# Designing a nanobody against a HIT domain-containing protein

Target, a HIT domain-containing protein: MGTLGAGPEEEILSPVLGQAPTHFLVVPKAHISSVAGVDESNQATVGHIFTVIAKLCKELELDSYRVVSNIGDQAGQSVPHLHFHVLSGRDMTWPPG

Starting nanobody (both chains are numbered sequentially): EVQLQESGGGLVQAGGSLRLSCAASGRTDDIWIMGWFRQAPGKEREFVAEILVEGGSTYYADSVKGRFTISRDNAKNTVYLQMNSLKPEDTAVYYCAAADVYSDRFNYWGQGTQVTVSS

Here is the predicted structure of the unmutated complex.
């Protein structure tokens, strides 16, 4: 697992090196517990995270992907640090979950 | 396939210090975050501290902020919890935990190490 061009405010975590990943995380280095913890004091960090996702997906030539962040136990969150899953590489069903 | 082993627990007087260690082995390549939780008798397990494996960013529960420090030795795949200014309220079994990039949960846990702070 390594960093894929991460900047000073985020980490990009992929389980596969050398190939375009079908699942990776984009994580702010600043602690925000989840999307529920976003407010005016930290919203710029979230905006930056989405610009990183868009730029990275363009660089990796991913033309279709899904961005997921889970909030709370019923949604499957147990890590209390905001992170975004970026999923691609296959046809994805609706509803998710 | 990821094993976590805590060590360093023990008995200490209030105001004292302890350093816990958590060694990770197995398929650790996909672990993105490690942390410490604790559980006092009769209470639910509570978050203590976390560290991002890449970059080393940390975060602490309010109850330990300023007294505890989490750190990681990348070469040894080991996470530490330096506990200073210990209080009797810190008495608990301390668990190391890790999450991989595939799931949204801490899915690997150690067996725990007892910390007892006497007054």
């Amino acid at each position: 697992m390594g960093t894929l061009g991460a900047g000073p405010e985020e980490e990009i975590l992929s389980p596969v090196l050398g190939q375009a990943p079908t699942h990776f995380l984009v994580v702010p280095k600043a602690h925000i517990s989840s999307v529920a913890g976003v407010d005016e004091s930290n919203q710029a960090t979230v905006g930056h995270i989405f610009t990183v996702i868009a730029k990275l997906c363009k660089e990796l030539e991913l033309d279709s992907y899904r961005v997921v962040s889970n909030i709370g136990d019923q949604a499957g969150q147990s890590v209390p640090h905001l992170h975004f899953h970026v999923l691609s590489g296959r046809d994805m069903t609706w509803p998710p979950g | 396939e990821v094993q976590l082993q805590e060590s360093g627990g023990g008995l200490v007087q209030a105001g004292g210090s302890l350093r816990l260690s958590c060694a990770a082995s197995g398929r650790t390549d996909d672990i993105w975050i490690m942390g410490w939780f604790r559980q006092a008798p009769g209470k639910e397990r509570e978050f203590v501290a976390e560290i991002l494996v890449e970059g080393g960013s940390t975060y602490y529960a309010d109850s330990v902020k300023g007294r505890f420090t989490i750190s990681r030795d990348n070469a040894k795949n080991t996470v530490y919890l330096q506990m200073n200014s210990l209080k009797p309220e810190d008495t608990a079994v301390y668990y190391c935990a890790a999450a991989d990039v595939y799931s949204d949960r801490f899915n690997y846990w150690g067996q725990g190490t007892q910390v007892t702070v006497s007054s």

All structures and binding effects described here were inferred by computation rather than observed.

## Step 1: I31A+E54Y

Engineered into the starting nanobody, the first incumbent, I31A+E54Y was predicted to preserve binding. In CDR2, E54 had rested against target E11 and L13. Tyrosine kept L13, reached M1 and G2, and hydrogen-bonded to the M1 backbone. Neither residue at CDR1 position 31 engaged the target consistently, and binder D30 lost target P15. The new contacts brought no net advantage, so the incumbent stayed.

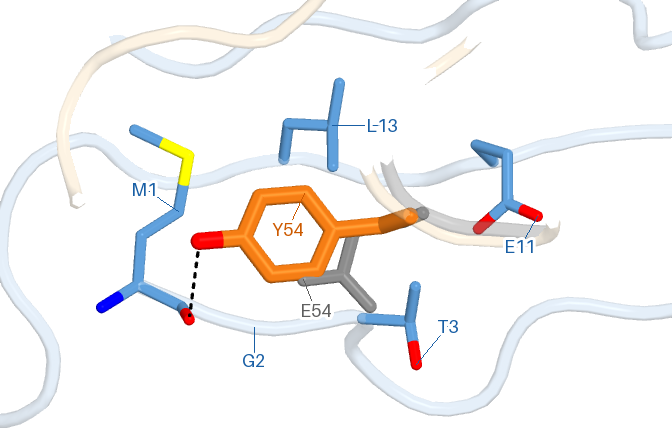
E54Y near target M1, G2, E11 and L13, with the old side chain gray, the new one orange and target residues blue. Here and below, any dashes link polar atoms that lie close in one sampled model; some don't hold up in repeat predictions, and the text doesn't count them.

## Step 2: V53T+E54I

The V53T+E54I change seemed to do nothing for predicted binding. Isoleucine at 54 traded target E11 for M1 and T3 while keeping L13, and its CDR2 neighbour T53 only grazed M1. Binder D29 gained a backbone hydrogen bond with target M1, but binder L52 left target H81. Gains and losses may have cancelled, and neither change was kept.

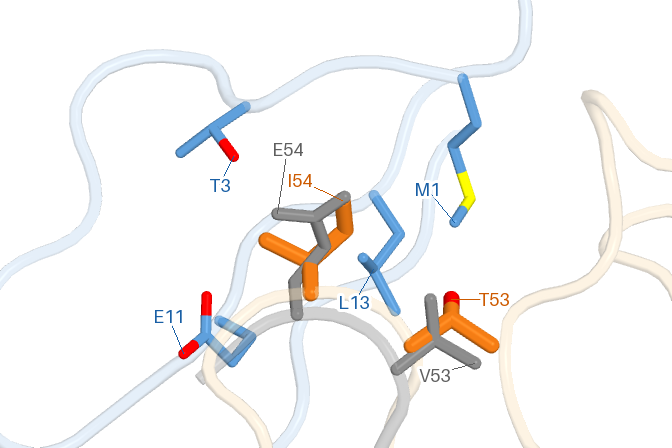
E54I and V53T beside target M1, T3, E11 and L13.

## Step 3: E50K+A99R

E50K+A99R, compared with the incumbent, was predicted to reduce affinity greatly and was dropped. E50 in CDR2 had hydrogen-bonded to target H81, while A99 in CDR3 had just brushed target V79. The variant could not be placed reliably on the target. Reversing the charge beside the histidine could have been responsible, as could putting a long cation where only a methyl group had been.

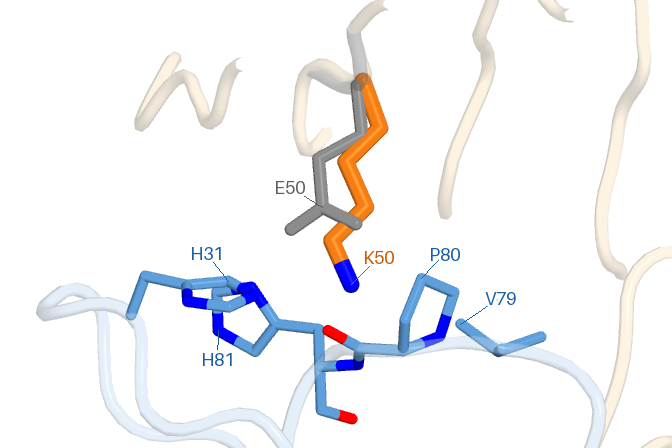
E50K laid onto the earlier design's pose, near target H31, V79, P80 and H81.

## Step 4: L52F+G55A+D104E

The model said L52F+G55A+D104E severely weakened the interface, and the set was discarded. In CDR2, L52 had leaned on target V27 and H81, and the G55 backbone had bonded to target E11. In CDR3, D104 had hydrogen-bonded to target N70, H83 and H85. Every substitution added bulk, so crowding was plausible, but without a dependable pose none could be singled out.

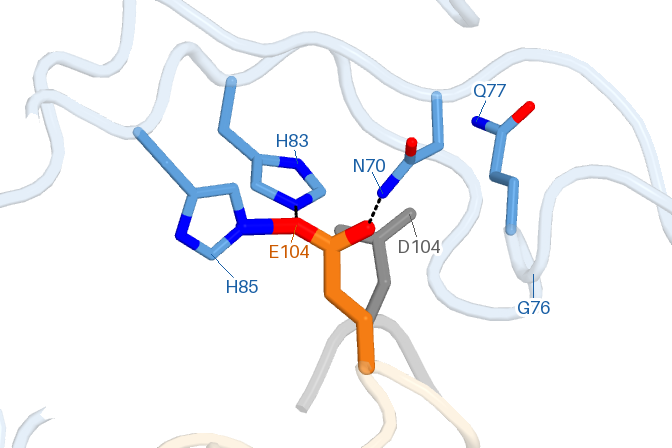
D104E among target N70, G76, Q77, H83 and H85.

## Step 5: E54V+V101I

Introduced into the incumbent, E54V+V101I was predicted to tighten binding, and the variant became the new incumbent. V54 packed against target M1, G2, T3 and L13, removing an acid from beside target E11. In CDR3, isoleucine at 101 gave up valine's backbone hydrogen bond to target H23 but packed on H23 and F24 as well as P15 and L25. Binder D29 and V53 also engaged target M1, though some contacts elsewhere lapsed.

Better coverage of nonpolar surface probably helped. Other hydrophobic residues at 54 had brought no gain in steps 1 and 2, which hinted at a role for I101 without isolating it.

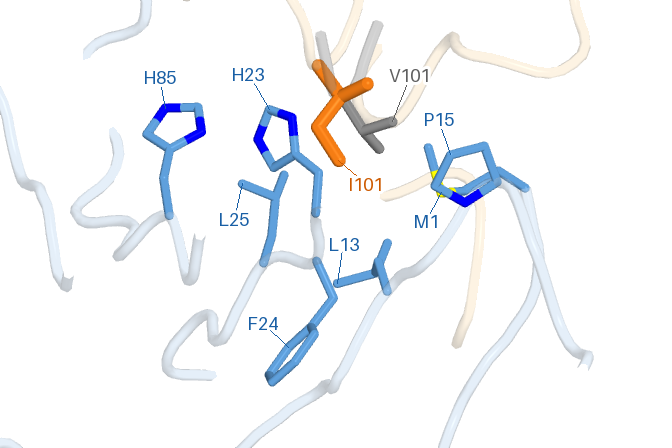
V101I near target L13, P15, H23, F24 and L25.

## Step 6: V53I+S103L

The V53I+S103L change seemed to hurt predicted binding and was rejected. V53 had rested on target M1, whereas isoleucine found no lasting partner. In CDR3, leucine at 103 lost serine's faint contact with target G76. Binder W32 and V54 also let go of M1. Despite gains at target L13, P15 and H81, a looser hold on the target's N-terminus may have been the cost.

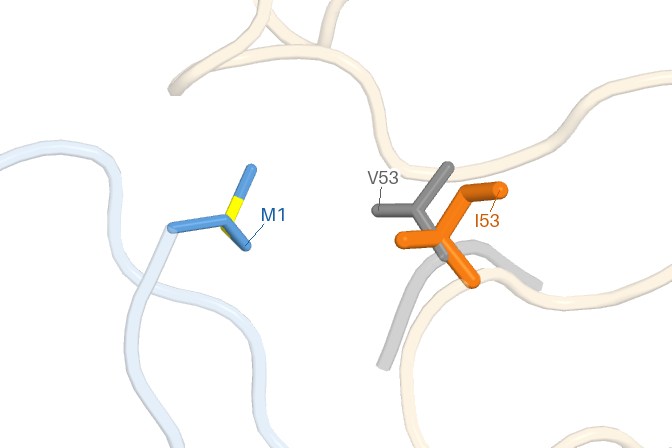
V53I beside target M1.

## Step 7: I31Y+S57T+D104S

Relative to the incumbent, I31Y+S57T+D104S was predicted to reduce affinity sharply. No reliable pose emerged, and the changes were dropped. I31 and the CDR2 residue S57 had only skimmed target M1 and K29, respectively. D104 had far more to lose, and a short, neutral serine probably could not replace its bonds to target N70, H83 and H85. That made D104S the main suspect, though not a proven one.

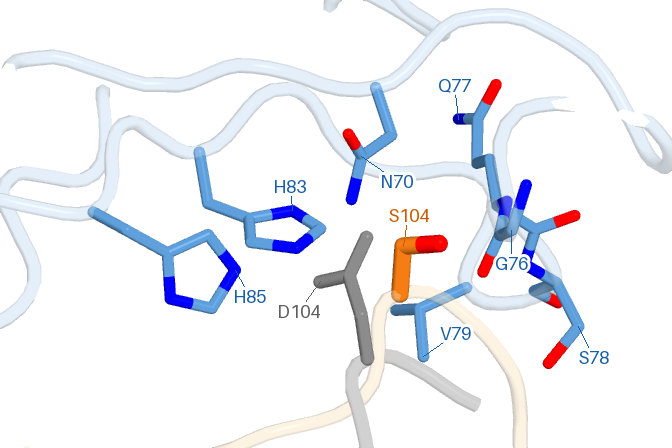
D104S laid onto the earlier design's pose, near target N70, S78, H83 and H85.

## Step 8: L52H

The model said L52H weakened the interface greatly, so leucine stayed. It had packed against target E11 and V27. Histidine hydrogen-bonded to E11 and touched H81 but abandoned V27. Meanwhile, binder E50, V54 and I101 lost packing on target H81, M1 and F24, respectively. The new hydrogen bond apparently could not pay for the lost nonpolar fit and the disturbance around it.

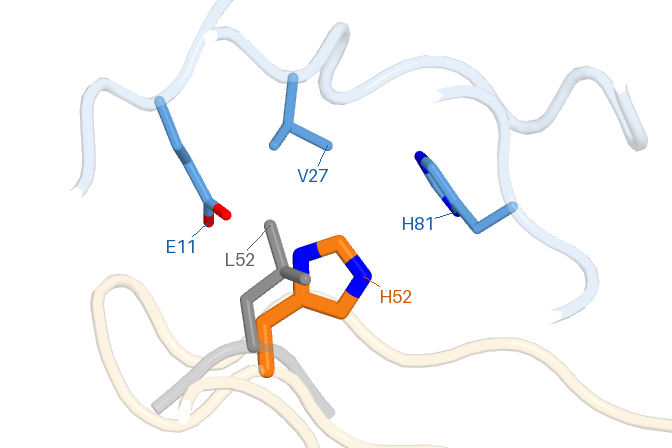
L52H near target E11, V27 and H81.

## Step 9: D30S

Built into the incumbent, D30S was predicted to preserve binding. Both aspartate and serine at this CDR1 position lay at the fringe of target M1 and P15, suggesting that the charge contributed little. With nothing gained, the incumbent kept D30.

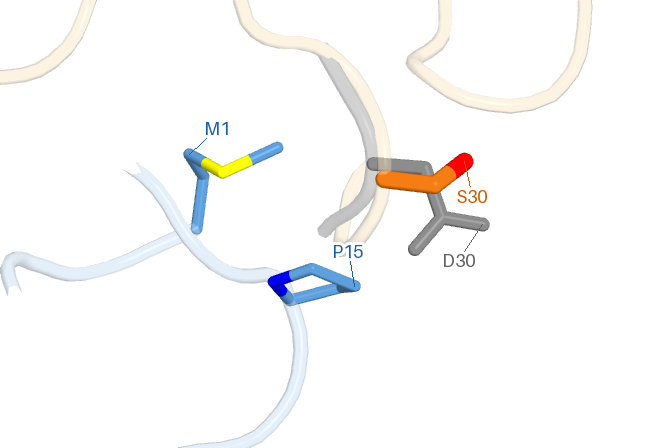
D30S beside target M1 and P15.

## Step 10: A99I

The A99I change seemed to hurt badly in the prediction and was not kept. Alanine had brushed target V79, and the larger isoleucine still only brushed S78 and V79. Elsewhere, binder R105 lost its hydrogen bond to the target D73 backbone, and binder I101 left target H23. The extra bulk may have displaced CDR3, which would also fit the result with arginine in step 3.

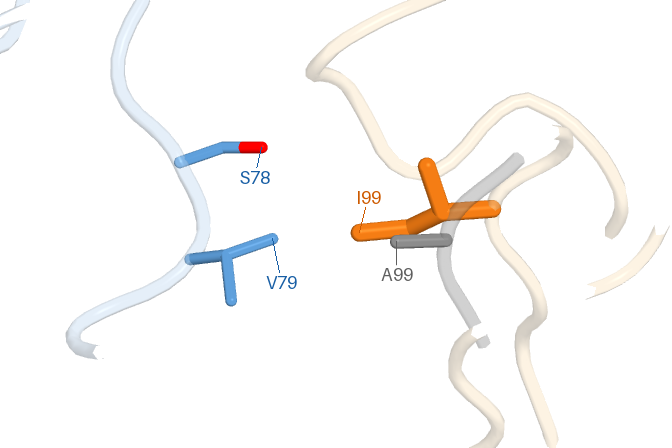
A99I next to target S78 and V79.

## Step 11: D29N+G56S+T58V

D29N+G56S+T58V, compared with the incumbent, was predicted to enhance affinity, and all three changes were carried forward. In CDR1, N29 retained aspartate's backbone pairing with target M1 and added hydrogen bonds to the backbones of M1 and P15, although binder I101 left P15. An amide can donate to backbone carbonyls, which a charged aspartate cannot. CDR2 positions 56 and 58 had no persistent target contact before or after, so N29 offered the clearest explanation, though indirect help from the others remained possible.

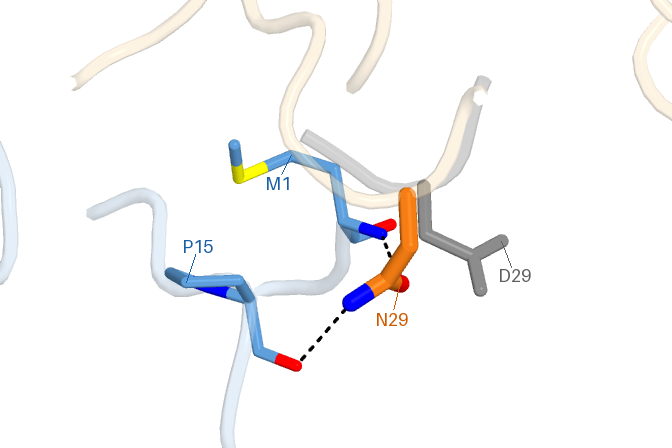
D29N beside target M1 and P15.

## Step 12: I31V+D104L

The model said I31V+D104L severely weakened the interface. It found no convincing pose, and the incumbent stood. Trimming I31 affected only a glancing contact with target M1. Leucine at 104, however, resembled aspartate in shape while offering no side-chain hydrogen bonds to target N70, H83 or H85. Leaving those polar groups unsatisfied was the likelier cause.

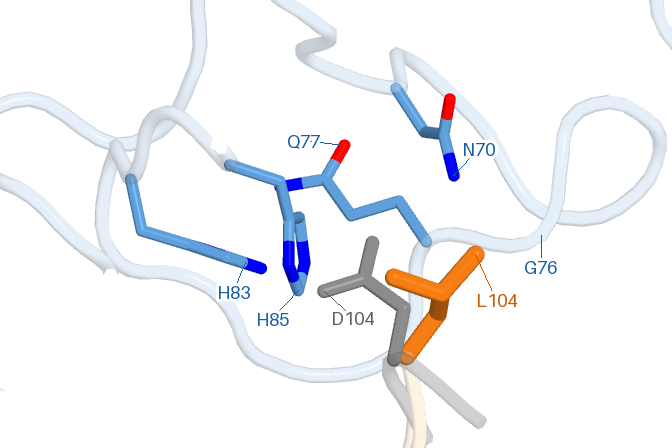
D104L among target N70, G76, Q77, H83 and H85.

## Step 13: I31V+D104E+F106W

Engineered into the incumbent, I31V+D104E+F106W was predicted to preserve binding, and it was not adopted. V31 grazed target M1 as isoleucine had. E104 kept the hydrogen bonds to target N70, H83 and H85 but lost the backbone pairing with S78. Nearby in CDR3, W106 retained phenylalanine's backbone bond to target S78 and packing on V79, and made further contact with S78, perhaps compensating.

A longer acid was therefore tolerable at 104 in this setting, so D104E need not have caused the loss in step 4. The tolerance of I31V also pointed to D104L in step 12.

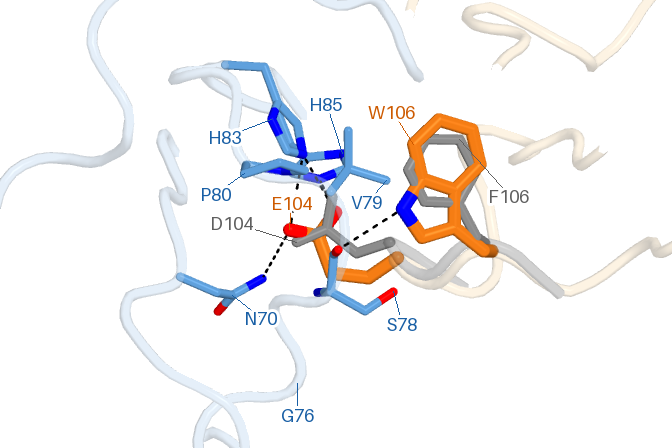
D104E and F106W near target N70, S78, V79, H83 and H85.

## Step 14: E50D

The E50D change seemed to help predicted binding, and it joined the incumbent. Aspartate hydrogen-bonded to and packed against target H81, just as glutamate had. The differences lay nearby: binder Y59 reached H81 and binder L52 reached target L13, while binder W32 left target V27. The shorter acid may have let CDR2 settle more snugly while keeping the histidine's partner.

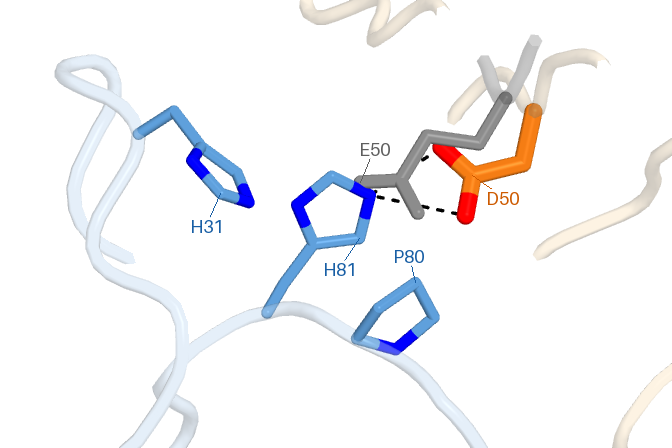
E50D near target H31, P80 and H81.

## Step 15: V54I+S56N+Y59R

Against the incumbent, V54I+S56N+Y59R was predicted to reduce affinity steeply and was discarded. I54 kept valine's partners, and position 56 stayed at the edge of target E11. In CDR2, Y59 had packed against target H31 and H81. Arginine hydrogen-bonded to H31 and the P80 backbone but left H81, and the binder's framework F47 lost target P80. Replacing the aromatic ring with a cation beside histidines was a plausible cause, though it was not tested alone.

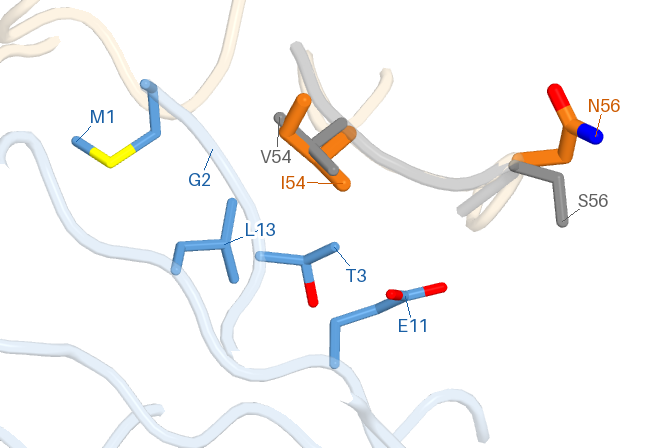
V54I and S56N near target M1, G2, T3, E11 and L13.

## Step 16: N29I+V54I+D104Q

The model said N29I+V54I+D104Q greatly weakened the interface, leaving no trustworthy pose, and the set was rejected. Isoleucine at 29 lacked the amide that had bonded to the backbones of target M1 and P15, while I54 added bulk near target L13. Glutamine at 104 remained polar but lacked the charge that aspartate and glutamate had offered target H83 and H85. Several of these effects could have combined.

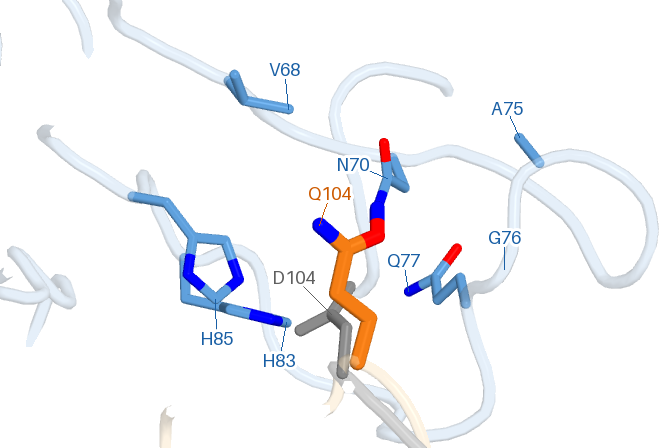
D104Q among target N70, G76, Q77, H83 and H85.

## Step 17: A99M+S103A+F106Y

Placed in the incumbent, A99M+S103A+F106Y was predicted to loosen binding substantially and was dropped. M99 only skimmed target S78 and V79, and A103 lost serine's slight touch on target G76. Y106 kept target V79 but lost the backbone bond and packing at S78. Binder N29 also lost its side-chain bonds to target M1 and P15. Bulk at 99 was again suspect, although F106Y could have contributed.

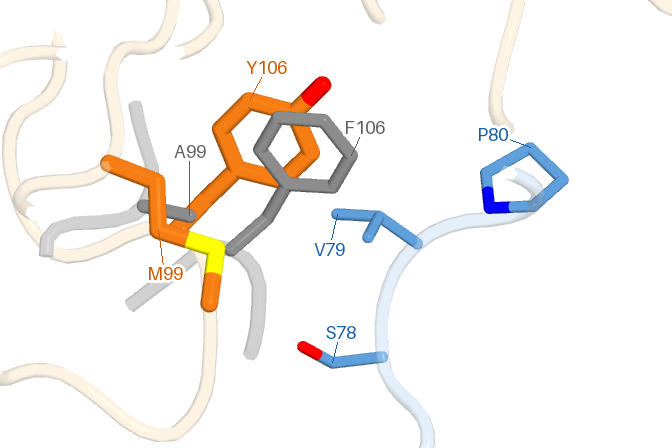
F106Y and A99M beside target S78, V79 and P80.

## Step 18: D104G

The D104G change seemed to hurt predicted binding severely, so aspartate remained. Glycine made none of the hydrogen bonds to target N70, H83, H85 or S78 and merely hovered near the site. Binder R105 also lost its salt bridge with target D73. This single change supported the inference from the serine, leucine and glutamine variants that the carboxylate anchored CDR3.

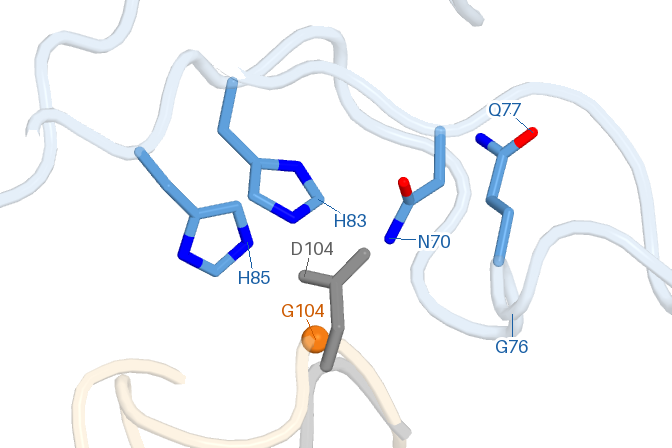
D104G among target N70, G76, Q77, H83 and H85.

## Step 19: V54R+I101V

V54R+I101V, compared with the incumbent, was predicted to reduce affinity greatly and was not kept. R54 held target L13 but lost M1, G2 and T3. V101 recovered target P15 and its backbone bond to H23 but surrendered packing on M1, H23 and F24. Binder N29 and W32 lost contacts with target M1 too. Both changes probably eroded the nonpolar fit around the N-terminus, in unknown shares.

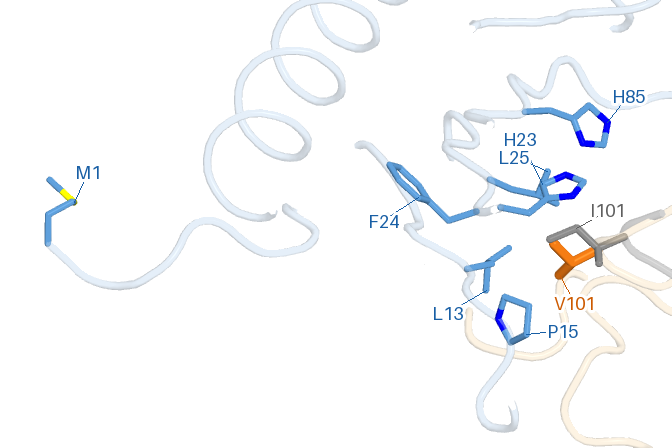
I101V near target M1, P15, H23, F24 and L25.

## What the predictions favored

The best design was the incumbent from step 14, carrying D29N+E50D+E54V+G56S+T58V+V101I. It was predicted to bind far better than the starting nanobody, with moderate confidence in its modelled interface.

Final nanobody: EVQLQESGGGLVQAGGSLRLSCAASGRTNDIWIMGWFRQAPGKEREFVADILVVGSSVYYADSVKGRFTISRDNAKNTVYLQMNSLKPEDTAVYYCAAADIYSDRFNYWGQGTQVTVSS

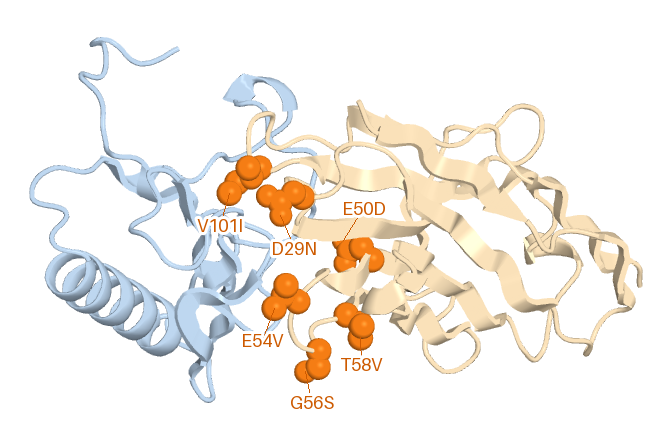
The final complex, with the target pale blue, the binder pale orange and side chains that differ from the start as orange spheres.

The predictions favored acids facing the target's histidines. Binder position 104 needed a carboxylate for target N70, H83 and H85, with glutamate tolerated in one combination. At binder position 50, aspartate suited target H81 better than glutamate. Beside the 104 anchor, binder R105 paired with target D73, and binder F106 held target S78 and V79.

Elsewhere, the predictions favored well-fitted hydrophobic groups: binder L52 on target L13 and V27, binder V53 and V54 at the target's N-terminus, and binder I101 on target F24 and L25. Binder N29 supplied an amide for the target backbone, and binder Y59 a ring for target H31 and H81. Support for V54, I101, N29 and Y59 came only from combined changes. Binder W32, on target M1, L25, V79 and H83, was never varied.

On the binder, the predictions argued against removing the acid at 104, enlarging A99 or putting histidine at 52. Less directly, they disfavored positive charges at 50, 54 and 59. New hydrogen bonds were best avoided when they came at the expense of established packing.